# Nanobody mutations at a helical face of orotate phosphoribosyltransferase

The surface covered by the starting nanobody lay mainly along two helices of orotate phosphoribosyltransferase from Streptococcus, where small side chains sat among charged and polar ones. All structures here were computed, and every outcome reflects a model's assessment of the predicted interface, not a measurement.

Target: MVKGQKMVVIEDLISTGGSVLEAVAAAEREGADVLGVVAIFTYELPKADANFEASGVRLETLSNYSELIKVAKVQGYIDADGLELLKKFKANQETWQD

Starting nanobody: QVKLEESGGGLVQAGGSLRLSCAASERLSDNYLIAWFRQAPGAEREFVAVINWGNGATYYADSVKGRFTISRDNAKVTVYLQMNNLKREDTAVYFCAVKELGGTVLEASEYLYWGQGTQVTVSS

Structure prediction before any mutation:
């Protein structure tokens, strides 16, 4: 274990954050000083906000759902109707799971 | 084993205030989260607010933001819920509960130890 070492946890995707926050808690129980989580992407779910805020764990991401759908519209992969549909899909957070 | 004892419940008129207390039987680990849940008759337990015992970080359900404040007193090993501008919808049995850090904070099933509950009744 990494007693006393400073760590950053790397993830690909953040949905609710439950799994990565369990990993952070496990590392901290073994003595690591976890500085935060860095991920490629976050869905920006309100449940994830709750989990990271309550845990006091910093989350940094390279991109997010809002930027993804914005770029997709600008580049022509979706139209304005598609953009609104994808915003509604994200808003249905009760179907999201880790 | 952590034993939790809630107090401070009672009958209050709408618009009024109450402060709930949750006293722990022993010193809490810095790795603990302490939350308030509530349960109205015929409903499932509903998340209200949570505080990180170690660093004081908090999170609130949308229905109580701006009206409720969770806080802690390390010396008394006690967590408080200050409830202002109470509404009839706030009527419920309020429970405090403890979990270790990790996982998710909104799900009652994640919480290990629970108090007995204290009744809050908001009248019109």
């Amino acid at each position: 274990m990494v007693k006393g070492q400073k760590m950053v946890v790397i993830e690909d995707l953040i949905s609710t954050g439950g799994s990565v926050l369990e990993a952070v808690a496990a590392a901290e129980r073994e003595g690591a000083d976890v500085l935060g989580v860095v991920a490629i992407f976050t869905y920006e779910l309100p449940k994830a906000d709750a989990n990271f805020e309550a845990s006091g764990v910093r989350l940094e991401t390279l991109s997010n759902y809002s930027e993804l759908i914005k770029v997709a519209k600008v580049q022509g992969y979706i139209d304005a109707d598609g953009l609104e549909l994808l915003k509604k899909f994200k808003a249905n957070q009760e179907t999201w799971q880790d | 084993q952590v034993k939790l004892e809630e107090s401070g419940g009672g009958l209050v008129q709408a618009g009024g205030s109450l402060r709930l207390s949750c006293a722990a039987s022993e010193r809490l680990s810095d790795n603990y989260l302490i939350a308030w849940f509530r349960q109205a008759p015929g409903a499932e337990r509903e998340f209200v607010a949570v505080i990180n015992w170690g660093n004081g970080a908090t999170y609130y359900a949308d229905s109580v933001k701006g009206r409720f404040t969770i806080s802690r007193d390390n010396a008394k090993v006690t967590v408080y819920l200050q409830m202002n501008n109470l509404k009839r919808e706030d009527t419920a049995v309020y429970f405090c509960a403890v979990k270790e850090l990790g996982g998710t904070v909104l799900e009652a099933s994640e919480y290990l130890y629970w108090g007995q509950g204290t009744q809050v009744t908001v009248s019109s």

Both chains are numbered sequentially, without an antibody numbering scheme. Each round mutated the best nanobody so far, called the reference, which was replaced only by a variant that outperformed it.

At the start, the nanobody's CDR3 loop reached both helices. On one, its E100 formed a salt bridge with target R29, and its G103 hydrogen-bonded to target G18 and E22. On the other, binder residues 101 and 104–106 rested against target A50, N51, A54 and S55, alongside N52 and Y59 from CDR2.

## Along the target's A50–S55 helix

In round 1, V50A+L106V was predicted to diminish binding. Binder V50 had grazed target A54, and binder L106 had rested on target A50. Shortening both may have loosened the nonpolar cover over these alanines, although the variant had no reliable pose to inspect.

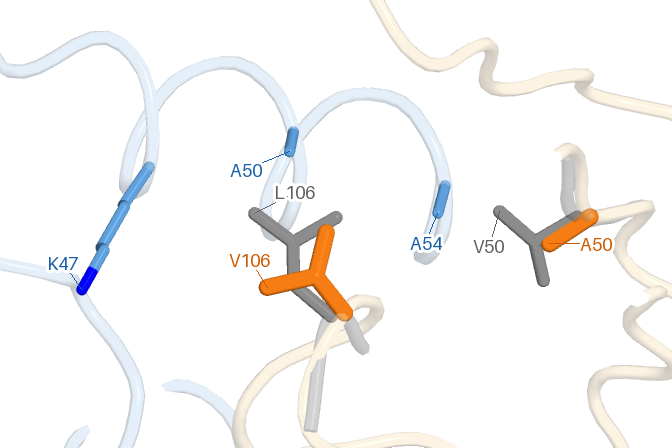
L106V and V50A overlaid on the reference pose near target K47, A50 and A54, with old side chains gray, new ones orange and target residues blue. In every panel, a dashed line is a polar contact in that particular model; a bond that most other predictions lack is treated as absent in the text.

Round 2 tried L33A+L101F, and computed binding went down. Binder L33 had only brushed target A54, while L101 lay against target S55. One side chain shrank as the other grew, and the uncertain model left their effects unresolved.

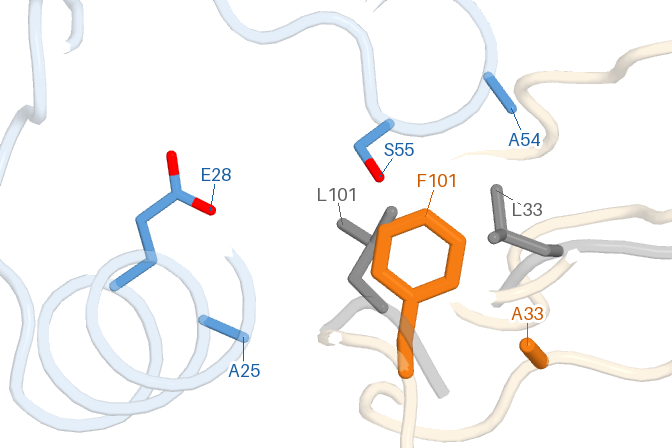
L101F and L33A near target A25, E28, A54 and S55.

Predicted affinity was also lower in round 3, with N55F+A57E+L101F+L106F. Binder N55 and A57 had skimmed the helix end around target G56, and the two leucines had supplied packing. Three new rings and a charge may have been hard to accommodate, but no dependable pose emerged.

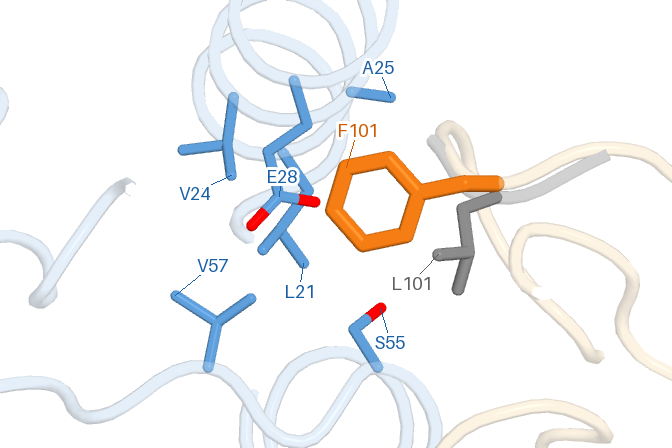
L101F overlaid on the reference pose near target L21, V24, A25, E28 and S55.

With Y59L+G103F in round 4, computed binding fell. Binder Y59 had covered target A50, E53 and A54, while G103 had bonded to the other helix through its backbone. Such a close approach may leave little room for a phenylalanine, though the variant could not be placed with confidence.

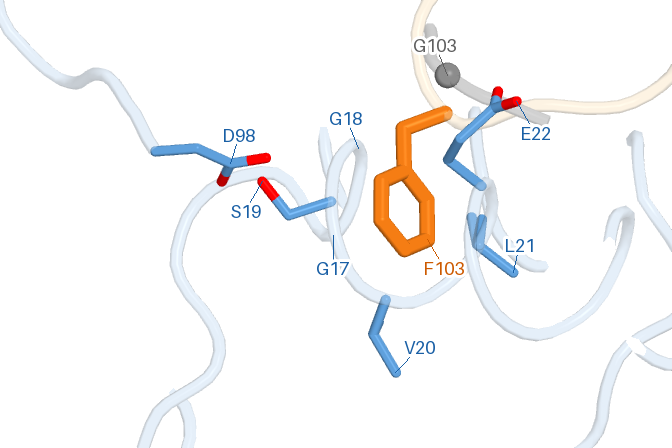
G103F overlaid on the reference pose near target G18, L21 and E22.

Round 5 tested Y59T alone, which was predicted to diminish binding. The pose became uncertain. Threonine was probably too short to cover target A50, E53 and A54 as the tyrosine had.

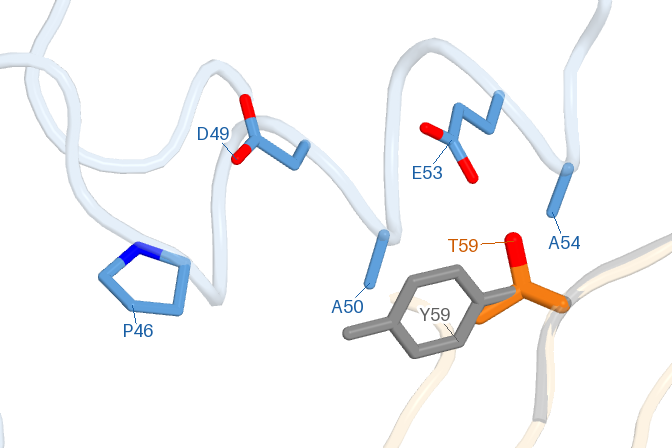
Y59T overlaid on the reference pose near target A50, E53 and A54.

A57D, in round 6, gave lower predicted affinity. Binder A57 had lightly touched target E53, A54 and G56. No trustworthy pose was found, but an aspartate there could have been repelled by target E53.

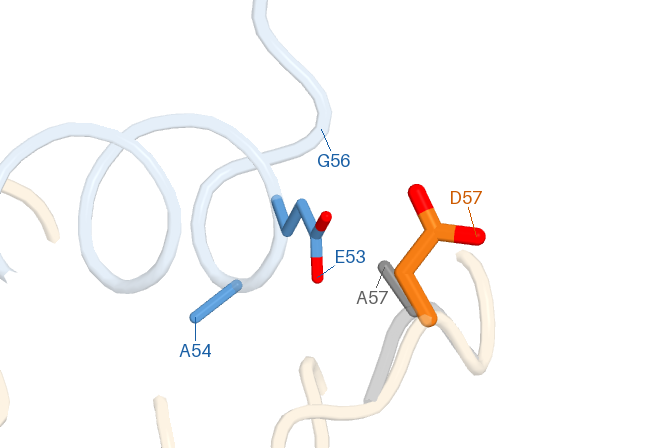
A57D overlaid on the reference pose near target E53, A54 and G56.

## CDR3 and its neighbors

Computed binding went down in round 7 with G103A+L106M, and the model lost confidence in the placement. Even a methyl group might have disturbed binder G103's backbone bonds to target G18 and E22. However, the leucine on target A50 had also become a more flexible methionine, so the cause remained open.

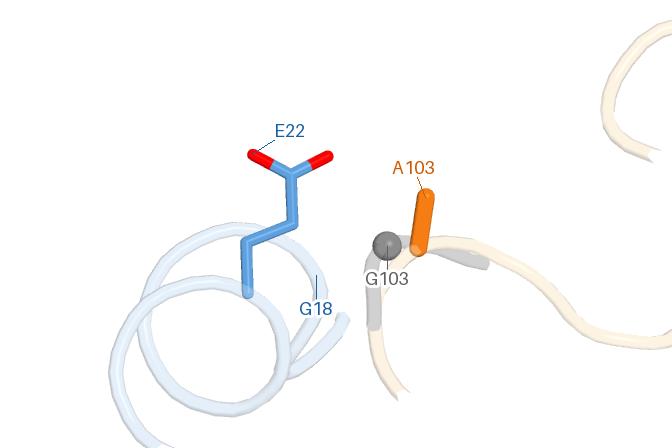
G103A near target G18 and E22.

Round 8 paired N31A+G102E and was predicted to diminish binding. Binder N31 had just reached target R29, and G102 had lain close to target L21, E22 and A25. The variant had no settled pose; crowding, or repulsion from target E22, may have contributed.

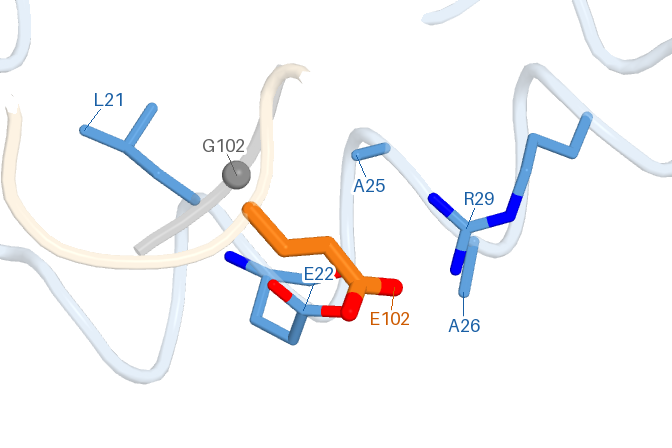
G102E overlaid on the reference pose near target L21, E22, A25 and R29.

In round 9, G102R also lowered predicted affinity. Arginine could in principle have paired with target E22, yet no reliable complex resulted. With both charges faring poorly, limited space or a need for glycine's flexibility seemed the likelier explanation.

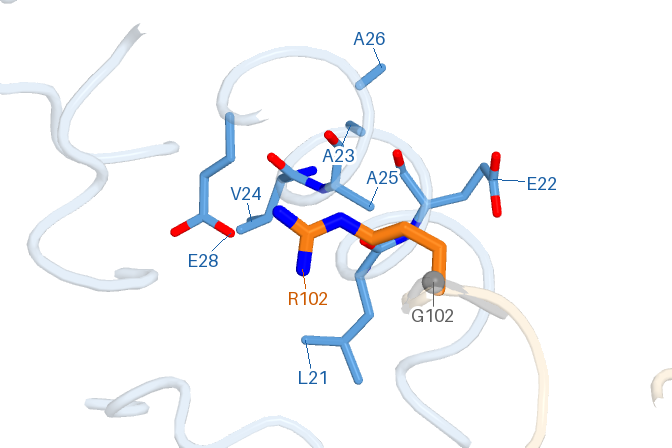
G102R overlaid on the reference pose near target L21, E22 and A25.

Round 10 combined L33G+Y59E+L106G+E107L, and computed binding dropped. These mutations stripped nonpolar surface from positions facing target A50 and A54, put an acid near target E53, and removed one that had grazed target K47. Any of them could have caused the uncertain placement.

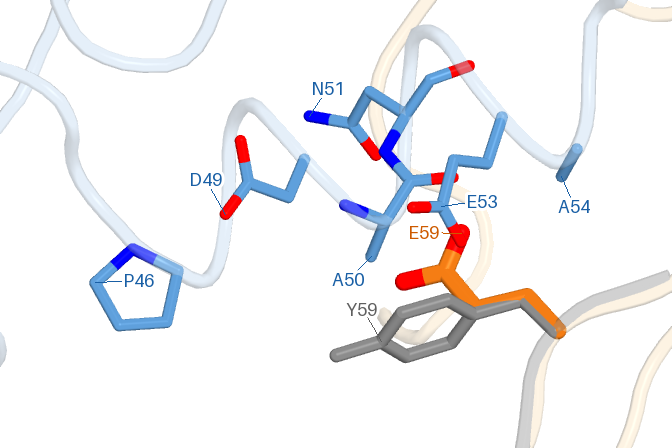
Y59E overlaid on the reference pose near target A50, E53 and A54.

For L106R in round 11, predicted affinity was lower. The pose was again doubtful. Arginine may have covered target A50 less well than leucine, while bringing a like charge near target K47. The starting design remained the reference.

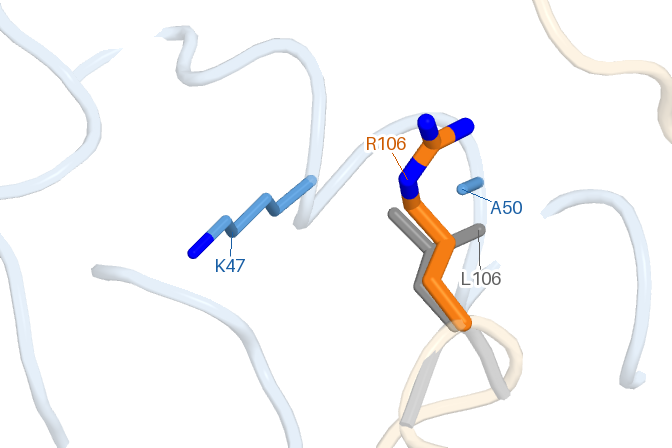
L106R overlaid on the reference pose near target K47 and A50.

## CDR1 and the rim of the site

Round 12 introduced L33F+T104D, which was predicted to boost binding greatly. Where binder L33 had scarcely reached target A54, F33 packed against both A54 and S55. Binder T104 had rested on target N51, whereas D104 lay against target K47 and formed a salt bridge with it.

Binder N55 also gained a hydrogen bond to the backbone of target S55, while binder L101 lost its packing on that serine. A ring over small side chains and a complementary charge were both plausible gains, but neither was tested alone. The pair became the reference.

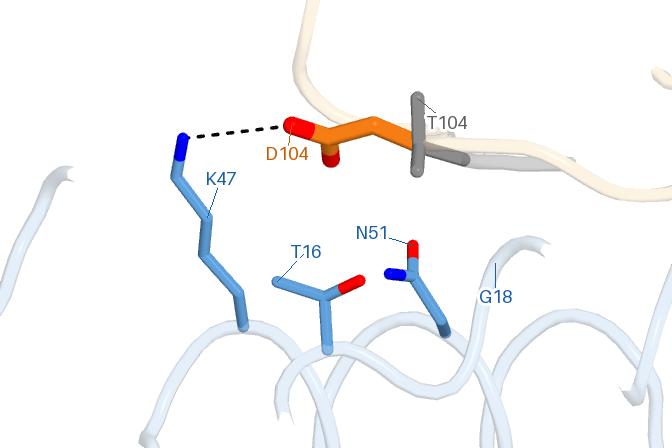
T104D near target T16, G18, K47 and N51.

With N31L+Y59S+V105I+L106I in round 13, computed binding went down. Binder L31 and I105 kept their predecessors' contacts, and I106 shifted from target A50 to K47. Binder S59 hydrogen-bonded to target E53 but no longer covered A50. Reduced cover of that alanine may have outweighed the polar gains, which included binder E100 pairing with target R29 and G103 bonding to target E22. The reference was unchanged.

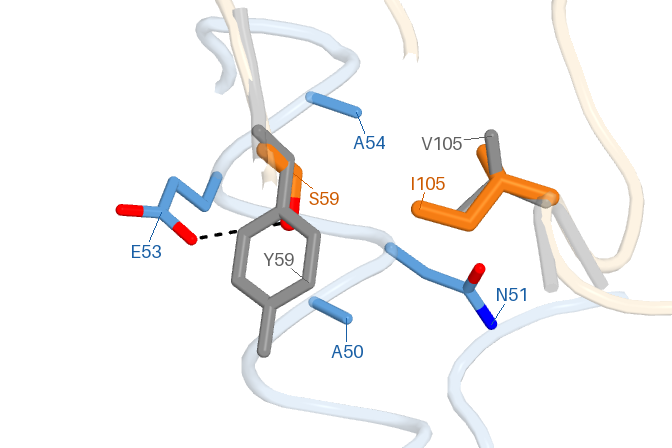
V105I and Y59S near target A50, N51, E53 and A54.

Predicted affinity was higher in round 14, with D30S+N31Y+N55R+Y59L. Binder N31 had packed only on target R29, but Y31 spread across A25, E28 and R29. Binder R55 exchanged the asparagine's bond to target S55 for a salt bridge with E28, a hydrogen bond to the V34 backbone, and packing on G56 and V57.

Binder S30 brushed target E28, and replacing the aspartate may have eased repulsion there. Binder L59 kept the tyrosine's three packing partners, showing that leucine, also tried in round 4, was tolerated in this setting. Elsewhere, binder E100 paired with target R29 and L101 reached target L21. Binder N52 traded its hydrogen bond to target S55 for packing, and V105 and L106 lost their packing on target A50. All four mutations were carried forward, their individual contributions unknown.

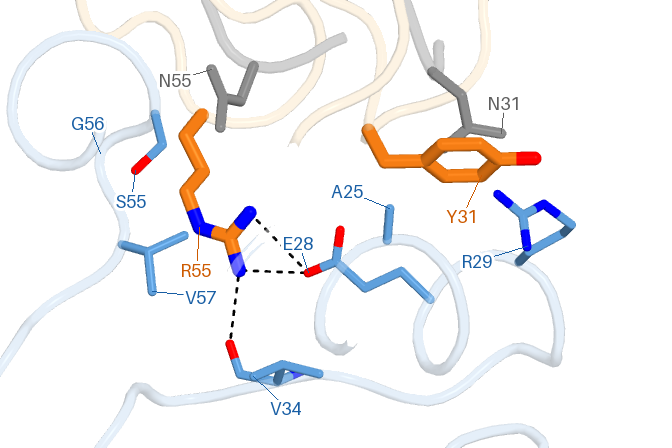
N55R and N31Y near target A25, E28, R29, V34, G56 and V57.

In round 15, F33W was predicted to boost binding. Tryptophan kept the phenylalanine's packing on target A54 and S55, extended it to L21 and N51, and hydrogen-bonded to the A54 backbone. Its larger ring system apparently spanned the two helices, while its NH offered a donor that phenylalanine lacked. Binder S30 gained a hydrogen bond to target E28 and V105 regained target A50, though L101 lost contact with target V24. This variant became the reference.

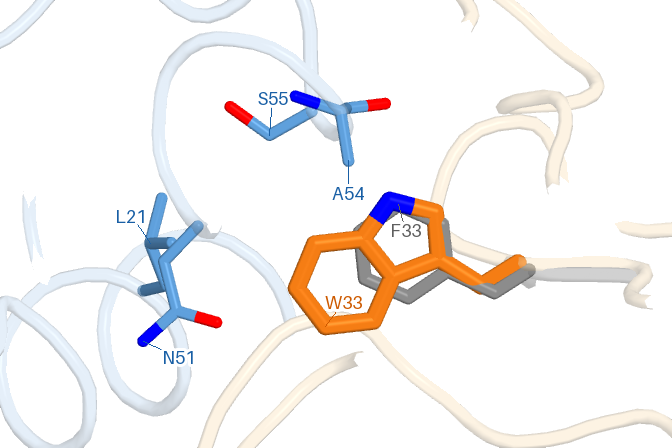
F33W near target L21, N51, A54 and S55.

## CDR3 against the two helices

Round 16 tested V105I alone, and computed binding fell. Binder V105 had packed on target A50, N51 and A54, with a backbone hydrogen bond to N51; isoleucine retained only A54. It had kept all these contacts in round 13, so any difficulty fitting the extra carbon probably depended on its surroundings. Valine stayed.

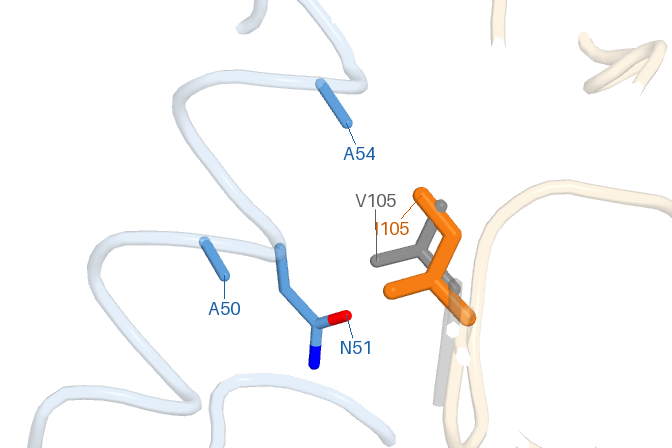
V105I near target A50, N51 and A54.

G102Y, in round 17, gave much lower predicted affinity. Binder G102 had lightly touched target G18, L21 and E22, whereas tyrosine made no consistent contact. As with glutamate and arginine, the loop seemed unable to hold a large side chain against this helix, and the mutation was not kept.

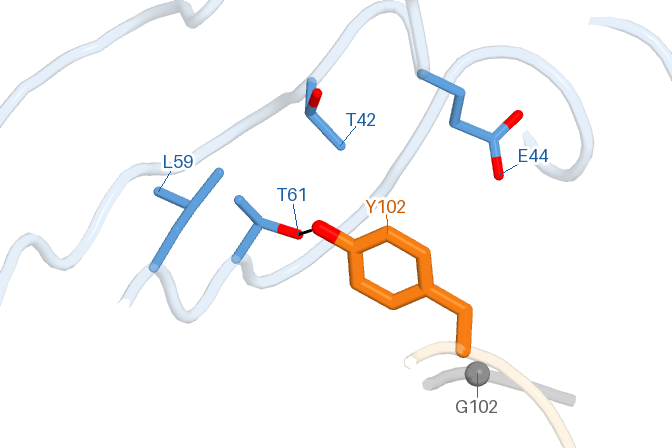
G102Y, with the earlier binder overlaid on the new pose, near target T42, E44, L59 and T61.

## The complete interface

The best design came from round 15 and carried D30S+N31Y+L33W+N55R+Y59L+T104D relative to the start. Its interface was modelled with confidence, and its predicted affinity was far higher than that of the starting nanobody.

Final nanobody: QVKLEESGGGLVQAGGSLRLSCAASERLSSYYWIAWFRQAPGAEREFVAVINWGRGATLYADSVKGRFTISRDNAKVTVYLQMNNLKREDTAVYFCAVKELGGDVLEASEYLYWGQGTQVTVSS

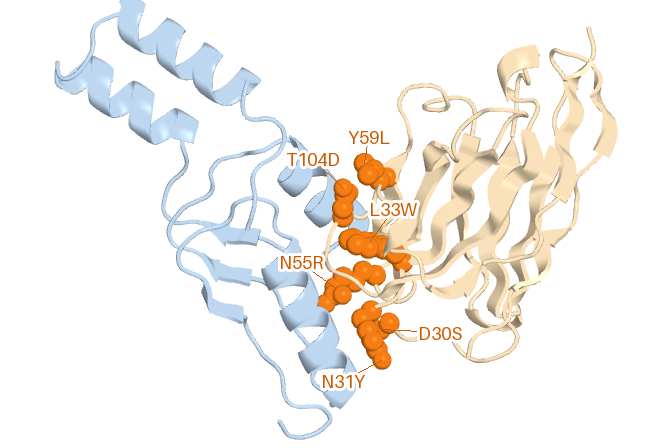
The whole final complex, with the target pale blue, the binder pale orange and side chains that differ from the start as orange spheres.

## What this target wants from a binder

The predictions favored nonpolar cover over the target's small helical side chains. Binder position 33 was best served by tryptophan, reaching from target L21 to A54 and S55. Around it, binder L101 packed on target L21 and S55, while V105 and a sizeable side chain at 59, leucine or tyrosine, covered target A50 and A54.

At the rim, the favored design matched charges: binder D104 with target K47, E100 with target R29, and R55 with target E28. Binder Y31 lay across target A25, E28 and R29, with S30 bonding to E28. The mutations among these arrived in groups, so their separate worth remained uncertain.

The predictions also favored keeping glycine at binder 102 and 103, where CDR3 ran close to target G18, although 103 was never changed alone. They argued against large side chains at binder 102, aspartate at 57, a short polar residue at 59, arginine at 106 and isoleucine at 105.